# Side-chain substitutions in a minibinder against a Vibrio YhcH/YjgK/YiaL family protein

Target, the Vibrio YhcH/YjgK/YiaL family protein: MFTGRWDNLQAYPYIKKNLKHIIQQALKVIEEQTEPGNVVLQPDDVWIEMKHVNTDPADGRMFEIHKQFIDVHVLLAGEEYMGFAHDELVVEDLSLVEHDVYFGSSREGRYVLMKPGELAVFFPGEVHKPQCHLGEASVSLRKAVIKIRQSILQQEQ

Starting binder, 80 residues: DIRKLRRKFQVPADDITMEDLERMIELADEDDDALDALFDRFLGPVDDDDEDSEFLARRQKSLRRFFRRALRRLARERRQ

Predicted complex (target, then binder):
């Protein structure tokens, strides 16, 4: 799990160069895209989900993991709490497993406040719960999620 | 549970309300075209041509199949 600013991505030396490159390519598309929708960068392997959504109460959302894809959450407007946990997900719902989504619970859930200009990266197996609010009021968000198949980052060269 | 189903609509379109979901349940066994119009709004339209995004089209069709099945299940439970 990683959080940072996308305008400072070069300052994070522990993130692989090919992952940074894909995120930077995606960020250029995100800056130009004004409508919700999906934008393919690499068929089957990399796409962007542009979203206009509202936050939910944190205790009303499920924790999730992915096993094949990296999630890169990019916040363009609004504020959200990103739930995360360091323990393994207790898997409780497999209804979307064909879409690489495993829902469940964690006893050690924590939350980080995300602001516009920030991104959060969740690797396969990392427990996360995006799109939360901790107060009483729902918050309107404009955000993007970059989906990156982890296996393309493991190619030789 | 209808609230759990709502939260699985983590898609690029407009936020789905409980009222929208109730309408989808009513349409689930009644009107496939009307239900597809709501899916276009909340899951995004399916690109029906052989574009470079065949993967996204297959993914959206699979998601629609999942949600239609779940909505039909809820509709039948409510008639009992």
């Amino acid at each position: 799990m990683f959080t940072g600013r996308w305008d400072n991505l070069q300052a994070y030396p522990y993130i692989k160069k090919n992952l940074k490159h894909i995120i930077q390519q995606a960020l250029k598309v995100i800056e130009e895209q004004t409508e919700p929708g999906n934008v393919v960068l690499q068929p089957d392997d990399v796409w962007i989900e542009m979203k206009h959504v509202n936050t939910d109460p944190a205790d009303g959302r499920m924790f999730e993991i992915h096993k094949q894809f990296i999630d890169v959450h990019v916040l363009l407007a609004g504020e959200e709490y990103m739930g995360f946990a360091h323990d393994e997900l207790v898997v409780e719902d497999l209804s979307l497993v064909e879409h690489d989504v495993y829902f469940g619970s964690s006893r050690e859930g924590r939350y980080v406040l995300m602001k516009p200009g920030e991104l959060a990266v969740f690797f396969p197996g990392e427990v996360h719960k995006p799109q939360c609010h901790l107060g009483e009021a729902s918050v309107s968000l404009r955000k993007a999620v970059i989906k990156i198949r982890q296996s393309i980052l493991q190619q030789e060269q | 549970d209808i609230r759990k189903l709502r939260r699985k609509f983590q898609v690029p379109a407009d936020d789905i309300t409980m009222e929208d979901l109730e309408r989808m349940i009513e349409l689930a066994d009644e009107d496939d075209d009307a239900l597809d119009a709501l899916f276009d709004r909340f899951l995004g339209p399916v690109d029906d041509d052989d574009e470079d995004s065949e993967f996204l089209a297959r993914r959206q069709k699979s998601l629609r199949r999942f949600f239609r099945r779940a909505l039909r299940r809820l509709a039948r439970e409510r008639r009992q």

The site consists of target strands and the loops around them, and the starting binder meets it mainly through helices 1 and 4. On helix 1, Arg6 pairs with target Asp56, Arg7 touches target Gly60, Lys8 sits among target Met62, Asp93, Ser95, Leu96 and Phe103, and the backbone of Gln10 hydrogen-bonds to target Lys51. Binder Asp15, in the following loop, bonds to target Asn54. On helix 4, Phe55, Leu56 and Arg59 gather around target Trp47, Ser62 and Leu63 meet target His99, and Phe66 rests on target Ser95 and Leu96.

All structures here are predictions, and every binding outcome is computed from them rather than measured. Each round is compared with the parent, the best design up to that point.

## Round 1. Positions 11 and 55

Changing valine 11 to glutamine and phenylalanine 55 to asparagine lowers computed binding. In the parent, Val11 on helix 1 only grazes target Lys51, whereas Phe55 on helix 4 lies against target Asp44 and Trp47. The variant cannot be placed reliably on the target. Replacing an aromatic ring with a small amide plausibly costs packing against the tryptophan, but either substitution could be responsible. Neither is kept.

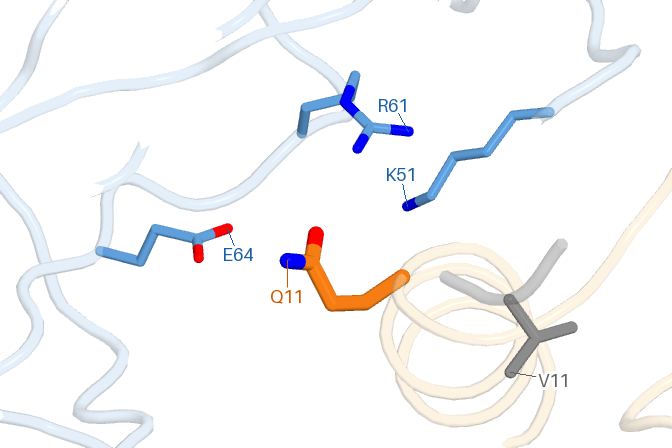
Valine 11 to glutamine near target Lys51, Arg61 and Glu64, with the variant laid onto the parent's pose, the old side chain gray, the new one orange and target residues blue. In every panel, a dashed line is a polar contact in that particular model; the discussion ignores those that don't recur across predictions.

## Round 2. Position 8

With lysine 8 changed to glycine, the design ranks far worse. The lysine forms a salt bridge with target Asp93, hydrogen-bonds to Ser95, and packs against Met62, Leu96 and Phe103. Its hydrocarbon stem and charged tip suit this mixture of nonpolar and polar partners. Glycine offers neither and may also loosen helix 1. No dependable pose emerges, and the parent stays.

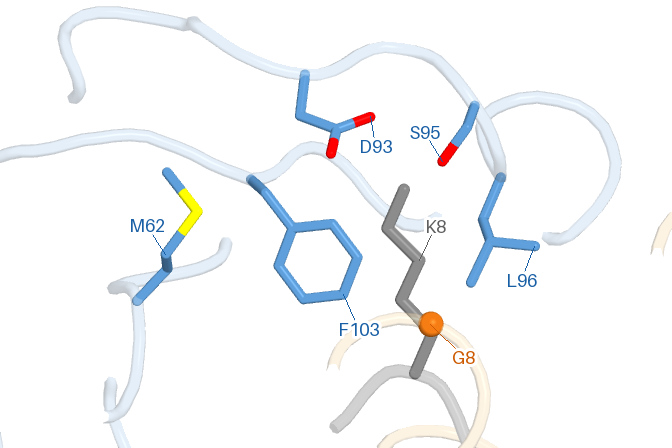
Lysine 8 to glycine, with target Met62, Asp93, Ser95, Leu96 and Phe103.

## Round 3. Position 11

Valine 11 to tyrosine leaves computed binding about level. Where valine brushes target Lys51, the larger ring reaches target His99 and Val101. Binder Arg7 and Gln10 gain packing on target Met62 and Arg61 respectively, but binder Lys8 loses its packing on target Met62 and Leu96. The gains and losses may cancel. Valine is retained.

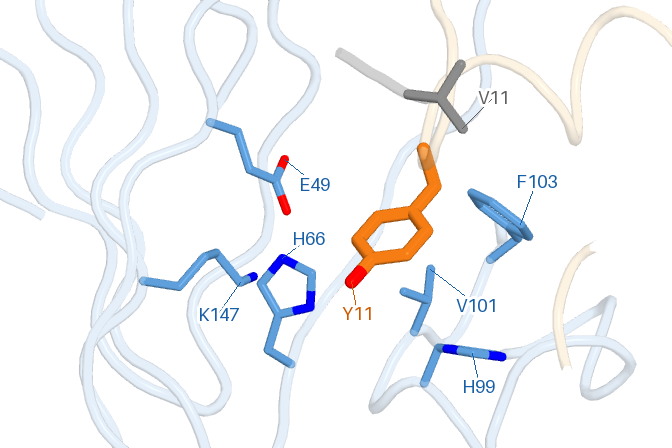
Valine 11 to tyrosine near target Glu49, His99, Val101 and Phe103, with the parent laid onto the new pose.

## Round 4. Position 59

The substitution of arginine 59 to serine ranks worse. Arg59 extends from helix 4 to pack against target Trp47 and His99, rings that suit its long stem and flat guanidinium group. Serine is probably too short to reach them, although the variant's pose is too uncertain to show this. The parent is unchanged.

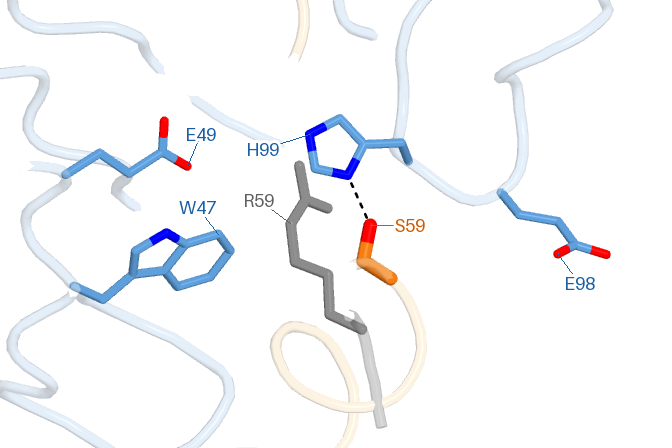
Arginine 59 to serine, with target Trp47, Glu49, Glu98 and His99.

## Round 5. Position 52

Computed binding goes up when aspartate 52 is changed to arginine. This loop residue lies at the rim of the interface: the aspartate barely reaches target Pro43, and the arginine barely reaches target Val40. Binder Leu56 also loses its packing on target Trp47, so the contacts do not explain the gain. One possibility is that a positive charge is more favorable in the neighborhood of target Asp44. The variant becomes the parent.

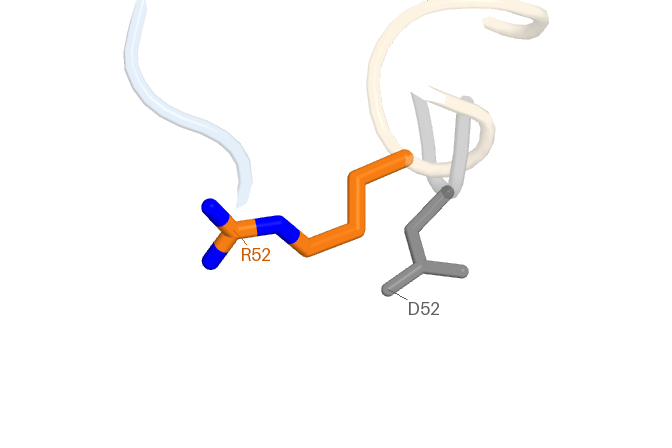
Aspartate 52 to arginine, with no target residue close enough to be drawn.

## Round 6. Positions 55 and 62

Phenylalanine 55 to tyrosine, together with serine 62 to valine, sends computed binding sharply down. In the current parent, Phe55 packs against target Asp44 and Trp47, and Ser62 hydrogen-bonds to target Glu98 and His99. Valine lacks the hydroxyl for those bonds and is less comfortable in a helix, while tyrosine adds a hydroxyl that must find room. The variant has no trustworthy pose, and the effects cannot be separated. Both are dropped.

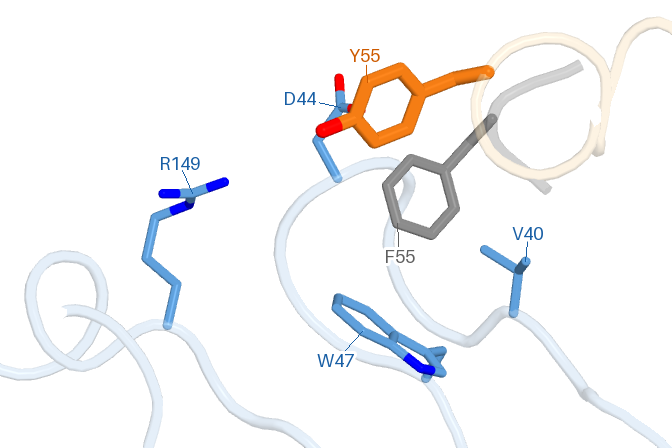
Phenylalanine 55 to tyrosine near target Val40, Asp44, Trp47 and Arg149, with the variant laid onto the parent's pose.

## Round 7. Position 58

The design ranks worse with arginine 58 changed to histidine. The arginine, on helix 4, forms a salt bridge with target Asp44, whereas histidine makes no lasting contact with the target. Being shorter and mostly uncharged, it probably cannot replace that ion pair. Arginine stays.

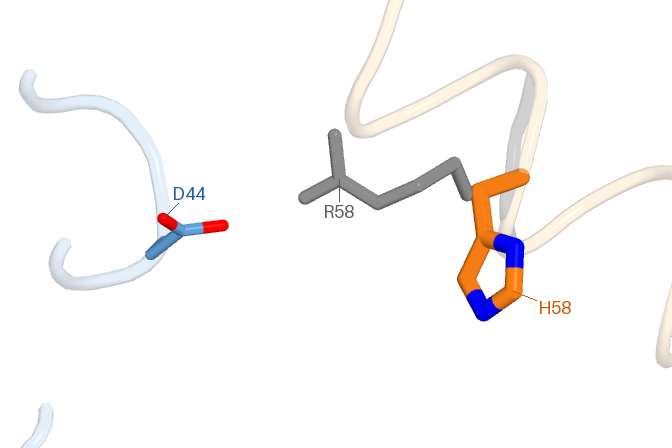
Arginine 58 to histidine, with target Asp44.

## Round 8. Position 56

Leucine 56 to asparagine brings computed binding down. Leucine packs from helix 4 against target Asn38 and Val40, but asparagine only skims them. New packing between binder Asp14 and target Pro36 does not compensate. A short polar side chain seems to cover this strand surface poorly, and the substitution is discarded.

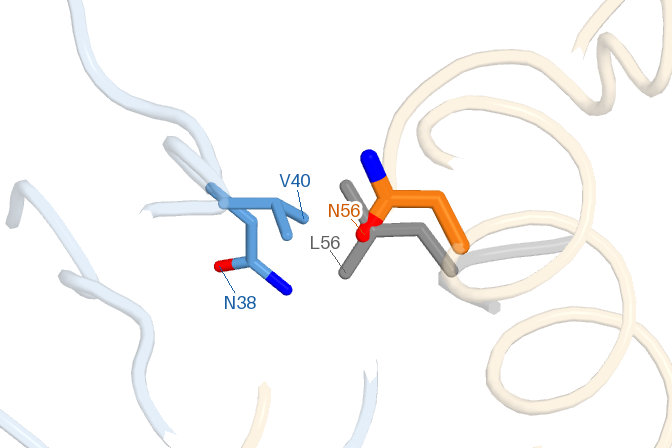
Leucine 56 to asparagine, with target Asn38 and Val40.

## Round 9. Position 59

Changing arginine 59 to valine gives a design that ranks far worse. In this parent, the arginine packs on target Trp47 and forms a salt bridge with target Glu49. The valine variant finds no convincing pose. Since serine also ranks worse here, the position appears to need reach and probably positive charge, which neither small residue supplies. The parent stands.

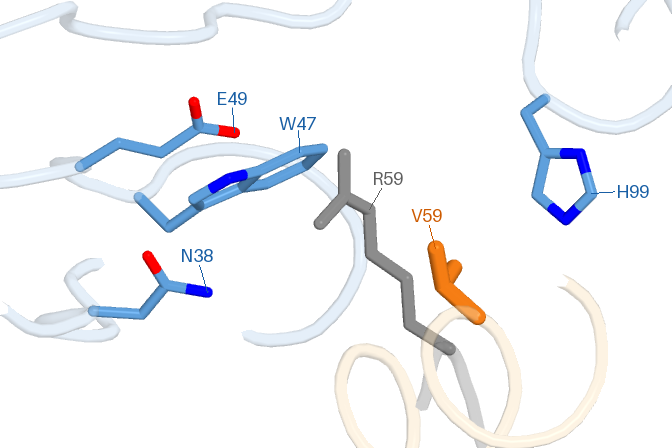
Arginine 59 to valine, with target Asn38, Trp47, Glu49 and His99.

## Round 10. Position 7

With arginine 7 changed to glutamine, computed binding goes up. The arginine, on helix 1, forms a salt bridge with target Asp56 but also sits close to the like charge of target Arg61. Neutral glutamine instead packs against target Arg61 and Met62 and hydrogen-bonds to the Met62 backbone. Binder Gln10 gains hydrogen bonds with target Lys51 and Arg61, and binder Asp14 packs on target Pro36. Relief of repulsion and a closer fit apparently outweigh the lost salt bridge. Gln7 is carried forward.

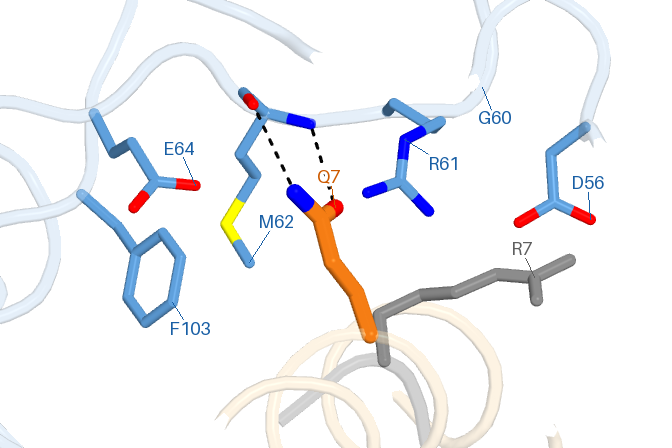
Arginine 7 to glutamine, with target Asp56, Gly60, Arg61, Met62, Glu64 and Phe103.

## Round 11. Positions 8 and 55

The pairing of lysine 8 to tyrosine with phenylalanine 55 to threonine ranks worse. Tyrosine keeps the lysine's target partners, adds Met62, and hydrogen-bonds to Asp93 and Ser95, but cannot form the salt bridge. Threonine touches and hydrogen-bonds to target Asp44, giving up the phenylalanine's packing on Val40 and Trp47. Elsewhere, binder Gln7 gains contact with target Phe103, and binder Leu56 with target Trp47. The lost charge, the lost ring at position 55, or both may account for the decline. Neither substitution is adopted.

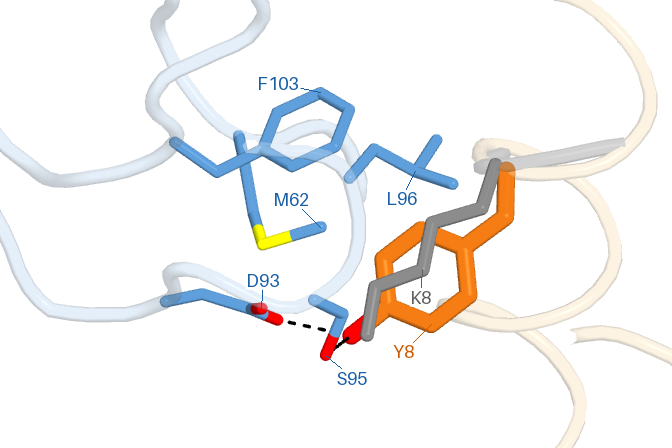
Lysine 8 to tyrosine, with target Met62, Asp93, Ser95, Leu96 and Phe103.

## Round 12. Position 62

Computed binding goes down on changing serine 62 to alanine. Serine hydrogen-bonds to target His99, which alanine hardly touches. Alanine removes only the hydroxyl and is well suited to a helix, so the lost hydrogen bond is the likely cause. Serine is retained.

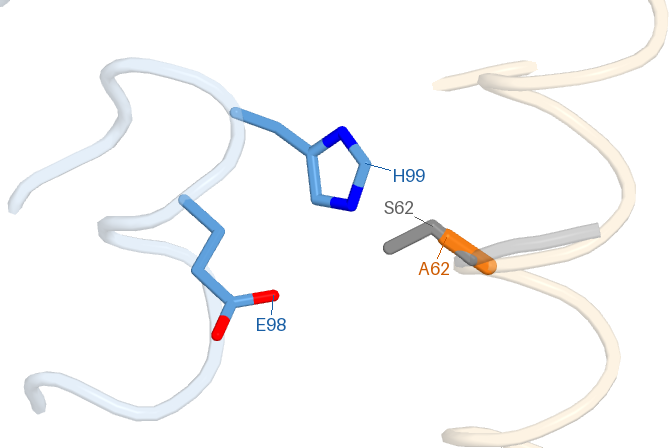
Serine 62 to alanine, with target Glu98 and His99.

## Round 13. Position 56

Leucine 56 to glutamine ranks about the same as the parent. Packing shifts from target Asn38 and Val40 to target Trp47, and binder Arg58 loses its salt bridge with target Asp44. Compared with the asparagine of round 8, glutamine is longer by a methylene group, which suggests that reaching a surface to pack on matters more here than being nonpolar. The parent keeps leucine.

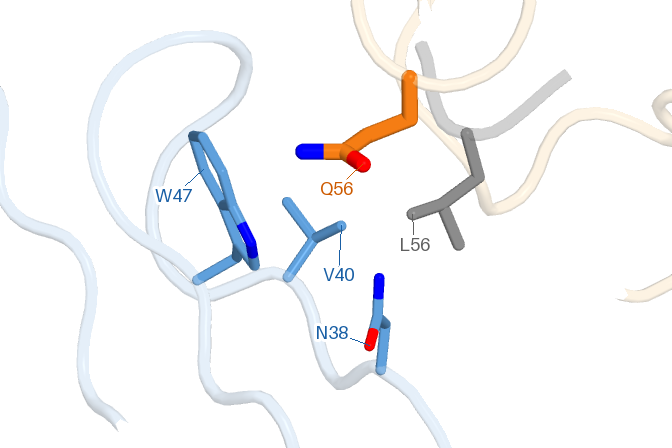
Leucine 56 to glutamine, with target Asn38, Val40 and Trp47.

## Round 14. Positions 14 and 42

Aspartate 14 to asparagine, combined with phenylalanine 42 to histidine, raises computed binding. Both residues at loop position 14 pack on target Pro36 and bond to the backbone of target His52, asparagine doing so through its own backbone. Position 42, on helix 3, has no persistent target contact before or after.

The surrounding bonds rearrange. Binder Ala13 takes over from Val11 in a backbone hydrogen bond to target Lys51, and binder Asp15 releases target His52 and Asn54. Binder Phe55 gains a backbone bond to target Asp44 and packing on target Phe69. The neutral loop residue may sit more easily along the target strand, but neither substitution can be credited alone. Both enter the parent.

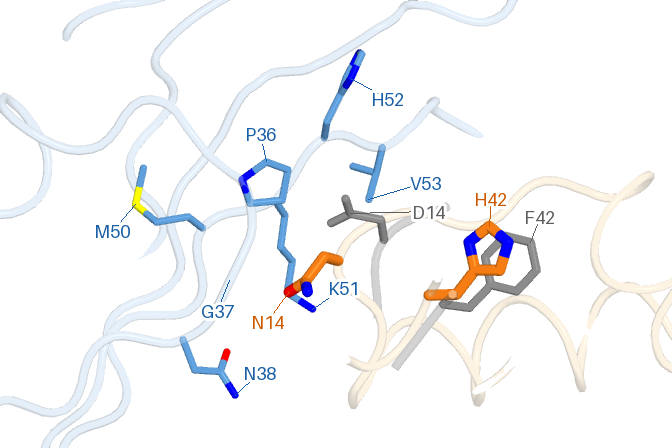
Aspartate 14 to asparagine and phenylalanine 42 to histidine, with target Pro36, Asn38, Lys51, His52 and neighboring residues.

## Round 15. Position 8

The variant with lysine 8 changed to alanine ranks worse. Alanine still touches target Leu96 but loses the interactions with Asp93, Ser95 and Phe103. Binder Gln7 picks up target Phe103, and the backbone bonds to target Lys51 and His52 move from binder Ala13 and Asn14 back to Val11 and Asp15. Because alanine favors helices, this result suggests that the lysine side chain itself matters, beyond any effect glycine has on the fold. Lysine stays.

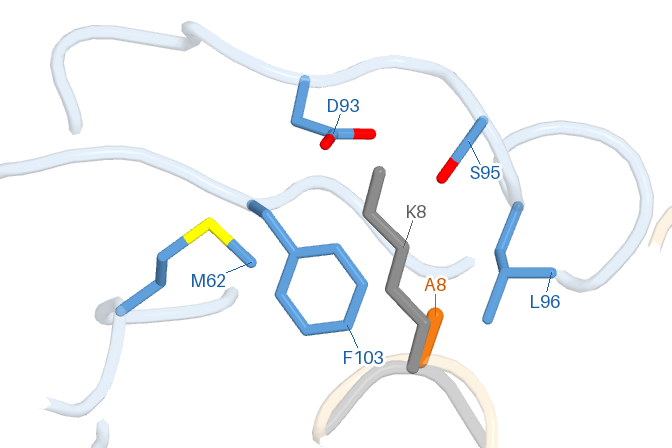
Lysine 8 to alanine, with target Met62, Asp93, Ser95, Leu96 and Phe103.

## Round 16. Position 46

When valine 46 is changed to isoleucine, the design ranks better. Neither side chain at this loop position makes steady contact with the target. Binder Arg52 now hydrogen-bonds to the backbone of target Val40 and Leu41, and binder Val11 regains its backbone bond to target Lys51 while leaving Leu96. Binder Phe55 loses its backbone bond to target Asp44 and its packing on Phe69. The effect is presumably indirect, perhaps through a loop shape that positions Arg52. Ile46 is carried forward.

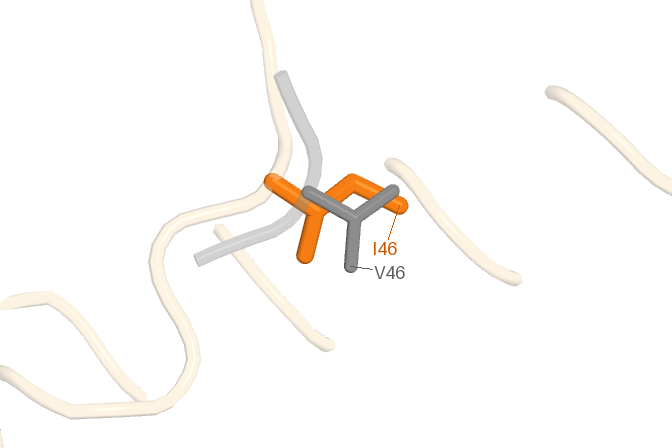
Valine 46 to isoleucine, with no target residue near enough to be shown.

## Round 17. Positions 62 and 66

Serine 62 to glycine, with phenylalanine 66 to methionine, causes a large drop in computed binding. Glycine loses the hydrogen bonds to target Glu98 and His99, and methionine keeps the packing on target Leu96 but not on Ser95. Binder Val11 shifts from target Val101 to Leu96, and binder Arg52 stops packing on target Val40 and Pro43, while binder Leu56 gains Val40. Round 12 makes the missing hydroxyl a likely contributor, and glycine may weaken helix 4, but the share due to methionine is unknown. Both are rejected.

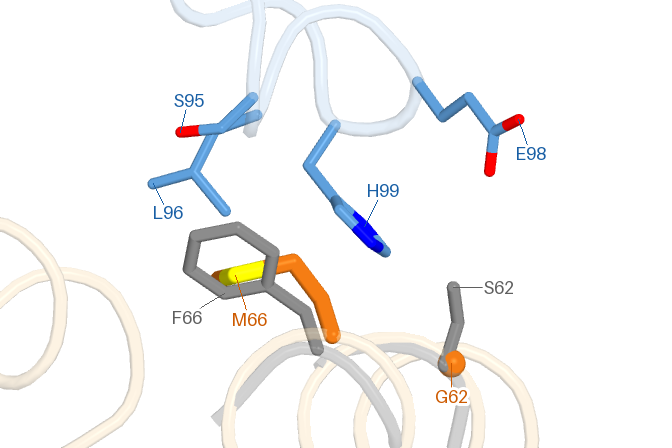
Phenylalanine 66 to methionine and serine 62 to glycine, with target Ser95, Leu96, Glu98 and His99.

## Round 18. Position 11

Changing valine 11 to glycine ranks worse. The backbone hydrogen bond to target Lys51 survives, but packing against target Val101 disappears. Tyrosine also reaches Val101 and is tolerated in round 3, so the position seems to benefit from a side chain that covers this spot. Added backbone flexibility may also count against glycine. The parent is retained.

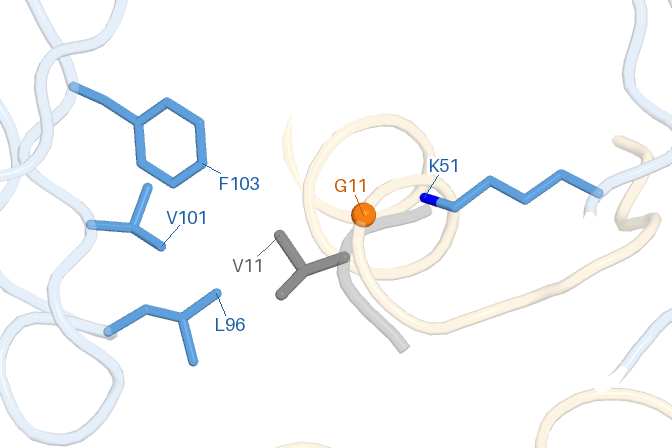
Valine 11 to glycine, with target Lys51, Leu96, Val101 and Phe103.

## Final design

The best design is that of round 16, which carries Gln7, Asn14, His42, Ile46 and Arg52. It ranks far better than the start, and its interface is predicted with confidence.

Final binder: DIRKLRQKFQVPANDITMEDLERMIELADEDDDALDALFDRHLGPIDDDDERSEFLARRQKSLRRFFRRALRRLARERRQ

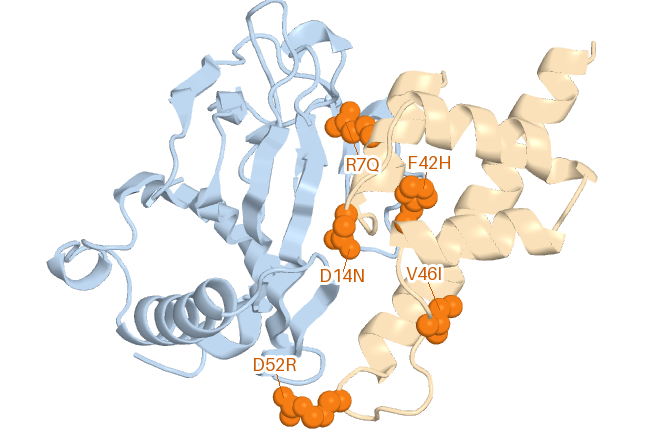
The whole final complex, with the target pale blue, the binder pale orange and side chains that differ from the start as orange spheres.

## What the predictions favor

On helix 1, the predictions favor lysine at position 8, long enough to pack on target Leu96 and Phe103 and charged to pair with Asp93. Position 7 does better with neutral glutamine than with arginine beside target Arg61. Position 11 accepts valine or tyrosine against target Val101.

On helix 4, they favor Arg58 near target Asp44, Arg59 near target Glu49 and Trp47, and a hydroxyl at position 62 for target His99. Position 56 needs enough length to pack, as leucine and glutamine have. Phe55 on target Trp47 and Phe66 on target Leu96 are prudent to keep, although each is replaced only in double substitutions.

In the loops, Arg52 and Ile46 each raise computed binding, while Asn14 is supported only together with His42 on helix 3. The changes to avoid are shortening the side chains that reach the target, introducing glycine at these helical contacts, removing the positive charges that pair with target acids, and placing a like charge next to target Arg61.